Designing a minibinder for a DUF2188 protein from Microlunatus elymi

How does a helix cover a strand surface where greasy side chains alternate with charged ones? It must bury the former without stranding the latter away from water or a partner. That is the problem posed by this DUF2188 domain-containing protein from Microlunatus elymi.

The target: MPGMIFDVVPYEGRWRVLRDGRLDSEHDTQDQATLTARQRAEANAPSEVLVHTLDGEIHSISSYRDRPFPRRPHEDQDPDQDDDQSN

The starting 91-residue minibinder: MSAGGLSLEELYRFLVEKIKEAARAEEDSERMVEILREAVEIVRRNGLLEQARKILQELVKEFEDEEAALAAYVLFSREVYYERRRRERRR

Backbone model:
């Protein structure tokens, strides 16, 4: 499932956090917006935080993932497995 | 004469129209974003994402305090970023 994207973007002298394209919050500084975006993203993993510079470049500054591979700790009821030693 | 792509004038008009369409759907945020994502795909297929991002950077100023314009700029900028990231991994 694709992760949630948070953008930190400058707007009219302040900084906005957008959650999947929608306004989440507005802050006086990039550092304040970035802190908020990281807190939001961490709470909504999988997610990524992208910071937009004043000249329009993007930097990925944080990425939060669940587990790389969900393990199925699942060894019940596979009775026809592997014990077999055919000759 | 060869077939041509979208001119920059046509691209500008397309983006303005899409911002206005998305702005009319602003109260339904899923629809606003859907309209803009479809616009991104059309422009991507024409190879004009970077030009669109530059135009939108200006349009955000012209559509003062318009959520749809900022959303458009962000969605196009993300797509440029992800395309660059994807190209760097192909080699």
């Amino acid at each position: 499932m694709p992760g949630m994207i948070f953008d930190v973007v400058p707007y009219e002298g302040r900084w906005r956090v957008l959650r999947d394209g929608r306004l989440d919050s507005e802050h006086d500084t990039q550092d304040q917006a970035t802190l908020t975006a990281r807190q939001r993203a961490e709470a909504n993993a999988p997610s990524e935080v992208l910071v937009h510079t004043l000249d329009g470049e993007i930097h990925s500054i944080s990425s939060y993932r669940d587990r790389p591979f969900p393990r199925r700790p699942h060894e019940d009821q596979d009775p026809d497995q592997d014990d077999d030693q055919s000759n | 004469m060869s077939a041509g792509g979208l001119s920059l004038e046509e691209l500008y008009r397309f983006l303005v129209e899409k911002i206005k369409e998305a702005a009319r759907a602003e109260e339904d945020s899923e629809r606003m974003v859907e309209i803009l994502r479809e616009a991104v795909e059309i422009v991507r297929r024409n190879g004009l994402l970077e030009q669109a991002r530059k135009i939108l950077q200006e349009l955000v100023k012209e559509f003062e305090d318009e959520e749809a314009a900022l959303a458009a700029y962000v969605l196009f900028s993300r797509e440029v970023y992800y395309e660059r990231r994807r190209r760097e991994r192909r080699r």

All structures and binding effects here are computed and would need experimental confirmation. Each candidate adds binder substitutions to the best design so far, the parent sequence. Initially, the binder's fourth helix lies across target Val9, Leu18 and Leu50, with target Asp7, Arg22 and Glu48 offering charges nearby.

S29D+V33I+Y82S+R85S is predicted to be severely damaging. Asp29 trades a hydrogen bond for a salt bridge with target Arg22, and Ile33 meets target Gly21. However, the serines abandon target Glu48 and Leu50, which probably outweighs those gains.

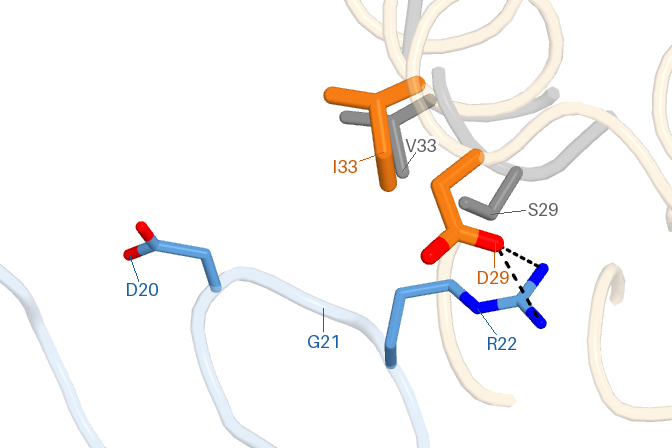
S29D and V33I near target Asp20, Gly21 and Arg22, with old side chains gray, new ones orange and target residues blue. Only one of the repeated predictions is pictured each time, with dashes for its possible hydrogen bonds; the description keeps to bonds found in a majority of the models.

A71L+V74Y+R78Y+Y81M is predicted to be very damaging, leaving no reliable binding mode. Val74 sat against target Val9 and Leu18, where tyrosine may not fit, and Tyr78 cannot reproduce arginine's salt bridge to target Asp7.

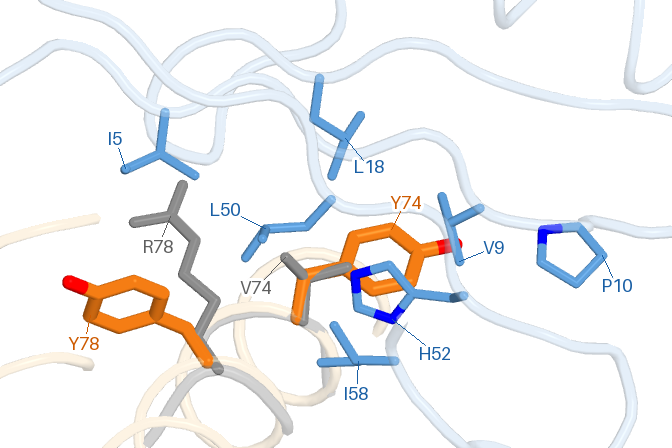
R78Y and V74Y overlaid on the parent's pose, near target Ile5, Val9, Leu18 and Leu50.

For E64I+E66Y+L70Y+Y73R, the prediction is heavily damaging. Leu70 nestled among target Val9, Tyr11 and Leu18, whereas tyrosine reaches only Tyr11. Removing a negative charge near target Glu12 evidently does not compensate.

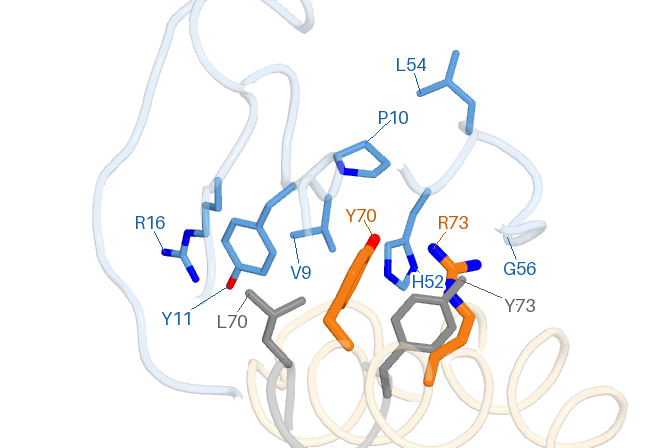
L70Y and Y73R near target Val9, Tyr11 and Arg16.

S29A+E64Q+S77A+Y82T is predicted to be strongly damaging. Ala29 still touches target Arg22 but cannot offer serine's hydrogen bond, while Thr82 loses target Glu48 and Leu50. The missing polar anchors are a plausible cause.

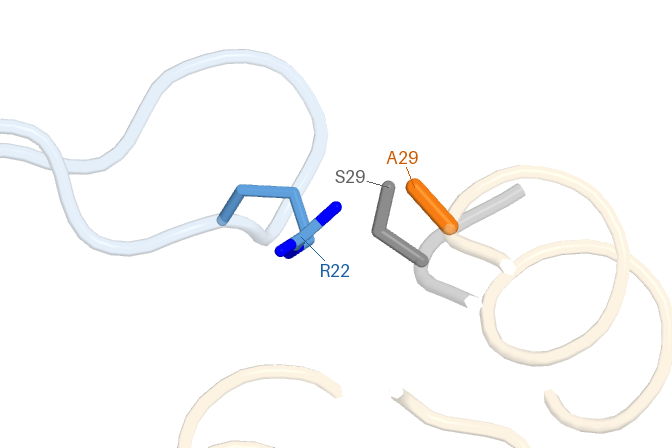
S29A beside target Arg22.

The candidate M32E+Q57L+E66Y+S77V is predicted to be severely damaging. Val77 settles against target His52 and Ile58 more fully than serine did, but binder Asp65 loses its bonds to target Tyr11 and Arg16. Extra nonpolar contact seems a poor exchange.

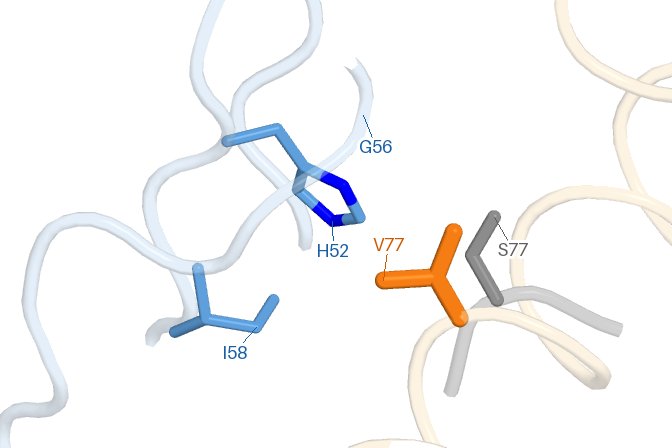
S77V among target His52, Gly56 and Ile58.

R53S+E64D+S77N is predicted to be advantageous and becomes the parent sequence. Where Ser77 only grazed the surface, asparagine hydrogen-bonds to target His52 and the Gly56 backbone. Its amide likely explains the gain, although the accompanying substitutions may contribute.

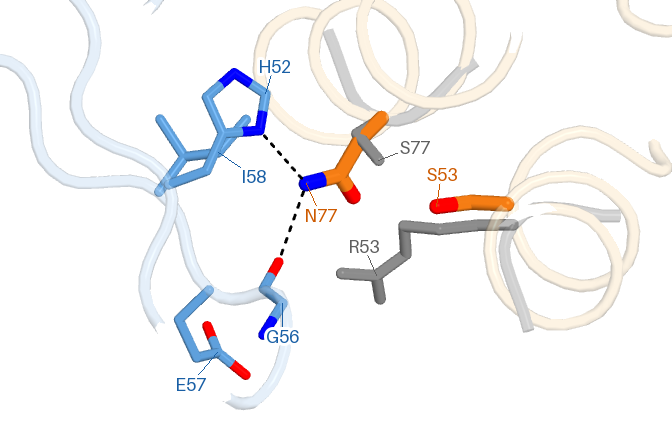
S77N and R53S near target His52, Gly56, Glu57 and Ile58.

With E67Y+Y73V+Y82W, the predicted effect is very damaging, and the complex cannot be modelled reliably. Glu67 hydrogen-bonded to the target's Leu23 backbone and Tyr82 to its Glu48, geometries that the larger replacements may be unable to keep.

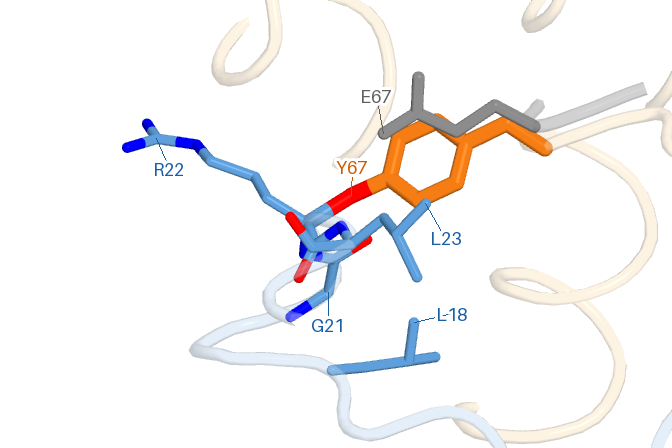
E67Y near target Leu18, Gly21, Arg22 and Leu23.

V16A+V74A+L75M+Y81E is predicted to be advantageous and is carried forward. Ala74 keeps target Asp7 but releases Val9, Leu18 and His52, and Glu81 keeps only target Ile58. Meanwhile, binder Glu26 and Met32 engage target Arg22. Smaller side chains may let the binder reseat, though no substitution is tested alone.

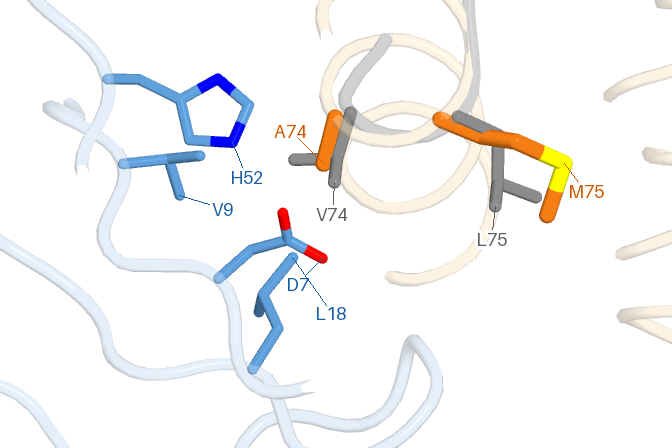
V74A and L75M near target Asp7, Val9, Leu18 and His52, with the old binder overlaid on the new pose.

E27D+S29Q+M32D+R78M is predicted to be heavily damaging. Binder positions 26, 29 and 32 all let go of target Arg22, and Met78 retains target Leu50 but loses Ile5. Even an added aspartate finds no salt bridge, suggesting that placement matters as much as charge.

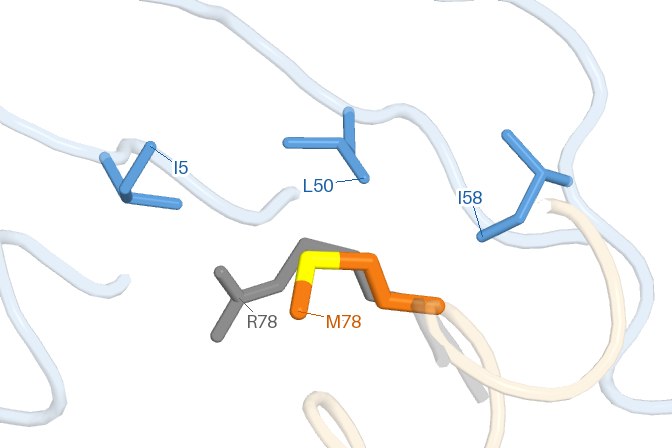
R78M near target Ile5, Leu50 and Ile58.

S2L+L6M+K20R+Y73M is predicted to be advantageous, giving a new parent sequence. Tyr73 skimmed the target's loop around Asp55, while flexible, nonpolar methionine rests on target Val9, which binder Leu70 relinquishes. The other substitutions make no lasting target contact, so Met73 is the likeliest contributor.

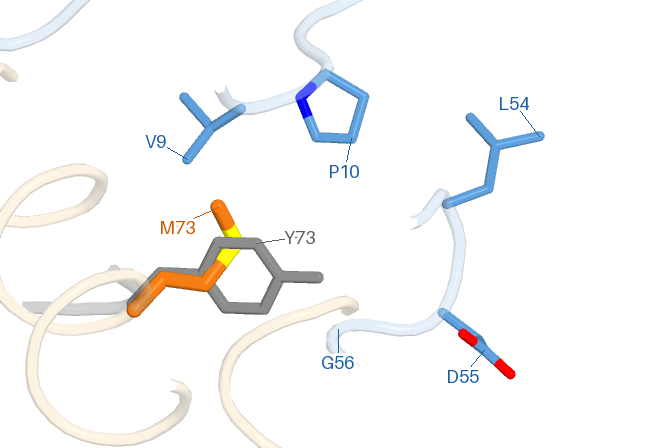
Y73M near target Val9, Pro10 and Leu54 through Gly56.

The prediction for E26Q+R78F+R85M is severely damaging, with no dependable docking. Arg78 laid its chain along target Ile5 and Leu50 and paired its charge with Asp7. Phenylalanine offers only the nonpolar half of that arrangement.

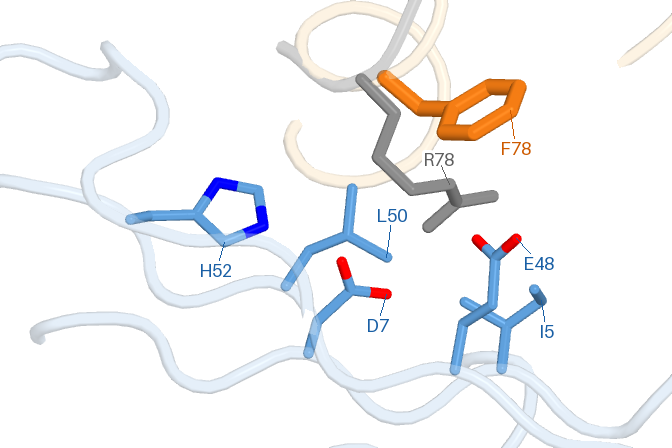
R78F overlaid on the parent's pose, near target Ile5, Asp7 and Leu50.

V60L+A71V+M73L+R85Y is predicted to be very damaging, and the binder's placement becomes uncertain. Val60 touched target Tyr11, Ala71 target Gly21, and Met73 target Val9. Added bulk or branching could crowd these spots, but no contacts are available to confirm it.

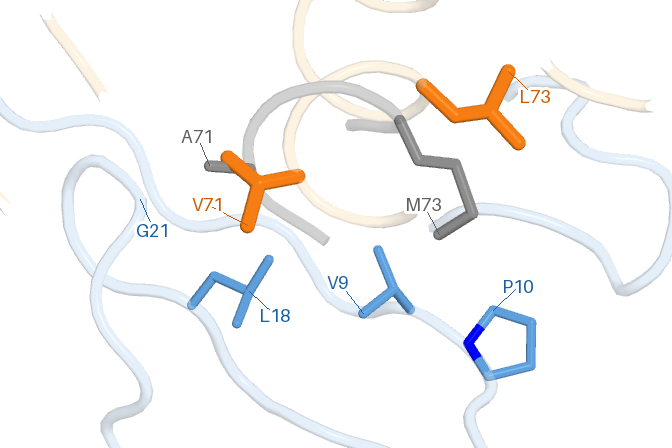
A71V and M73L near target Val9, Leu18 and Gly21.

E26M+L70E+R78Q+Y82F is predicted to be strongly damaging, and the binder adopts a different pose. Glu70 leaves target Tyr11 and Arg16, and Gln78 lacks the salt bridge to target Asp7. Phe82 finds new neighbors, including target Pro46, but has no hydroxyl for Glu48.

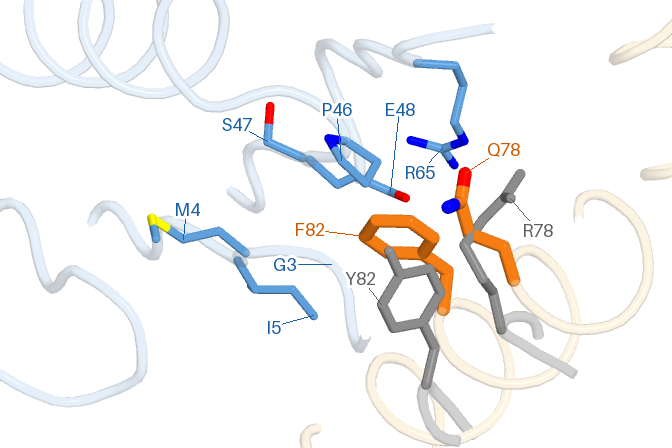
Y82F and R78Q near target Ile5, Pro46 and Glu48, with the old binder overlaid on the new pose.

For Q57L+E67D+R85Y, the predicted result is heavily damaging. Aspartate keeps the charge of Glu67 but apparently lacks its reach, losing the salt bridge to target Arg22 and the hydrogen bond to Leu23. Tyr85 also gives up target Ile61.

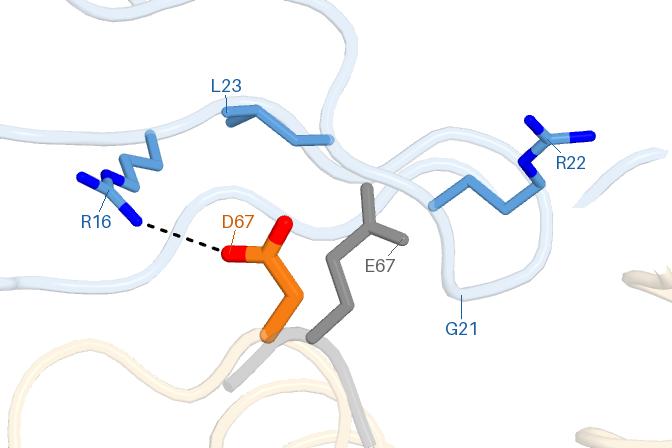
E67D near target Arg16, Gly21, Arg22 and Leu23.

Q57Y+E67M+R78F+E81K is predicted to be severely damaging, yielding no trustworthy complex. Binder positions 67 and 78 lose the charges that paired with target Arg22 and Asp7, probably weakening both ends of the site.

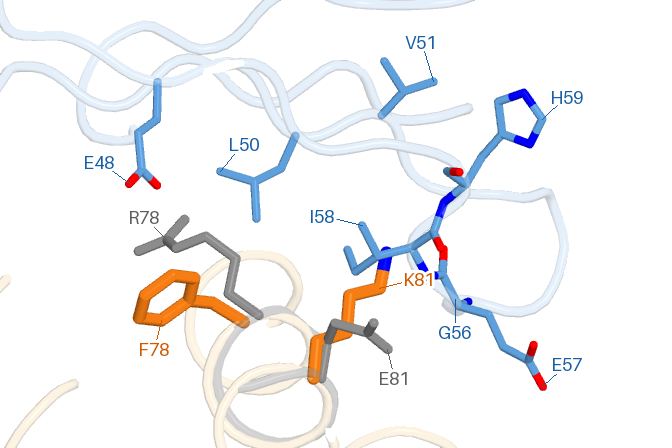
R78F and E81K overlaid on the parent's pose, near target Glu48, Leu50 and Ile58.

D64S+Y82W+R85L is predicted to be damaging, though less drastically. Trp82 only brushes target Glu48 and Leu50, without tyrosine's hydrogen bond, and Leu85 scarcely reaches target Ile61. A larger ring appears not to ensure a better fit.

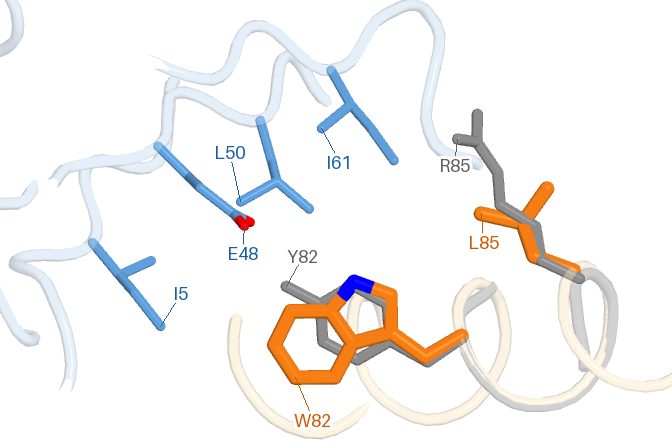
Y82W and R85L near target Ile5, Glu48, Leu50 and Ile61.

The best design combines R53S+E64D+S77N, V16A+V74A+L75M+Y81E and S2L+L6M+K20R+Y73M. It is predicted to be far better than the start, with a confidently modelled interface.

Its sequence: MLAGGMSLEELYRFLAEKIREAARAEEDSERMVEILREAVEIVRRNGLLEQASKILQELVKEFDDEEAALAAMAMFNREVEYERRRRERRR

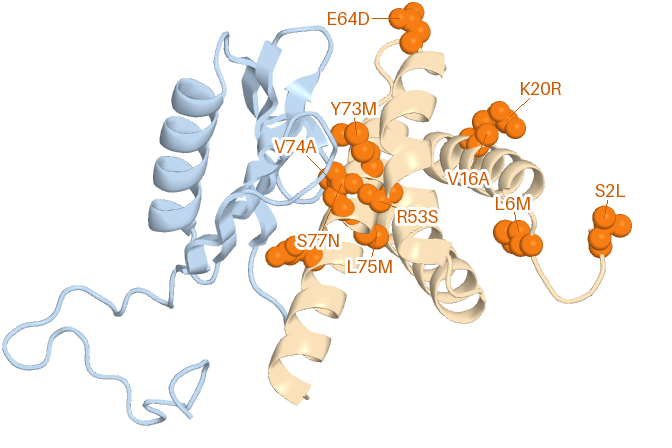
The final complex, with the target pale blue, the binder pale orange and side chains that differ from the start as orange spheres.

The predictions favor well-placed polar groups around modest nonpolar contacts. On the binder, that means Arg78 for target Asp7, Tyr82 for target Glu48 and Leu50, and Asn77 for target His52 and Gly56. Target Arg22 is best served by a full-length glutamate at binder position 67, supported by Ser29 and Met32, while binder Asp65 secures target Tyr11 and Arg16.

Between these anchors, the favored designs have leucine at 70, methionine at 73 and alanines at 71 and 74, with Arg85 reaching target Ile61 at the edge. Because substitutions come in groups, each preference remains an inference. The predictions argue against crowding the middle of the fourth helix with new aromatic rings, shortening side chains that reach a polar partner, and trading salt bridges for hydrophobic bulk.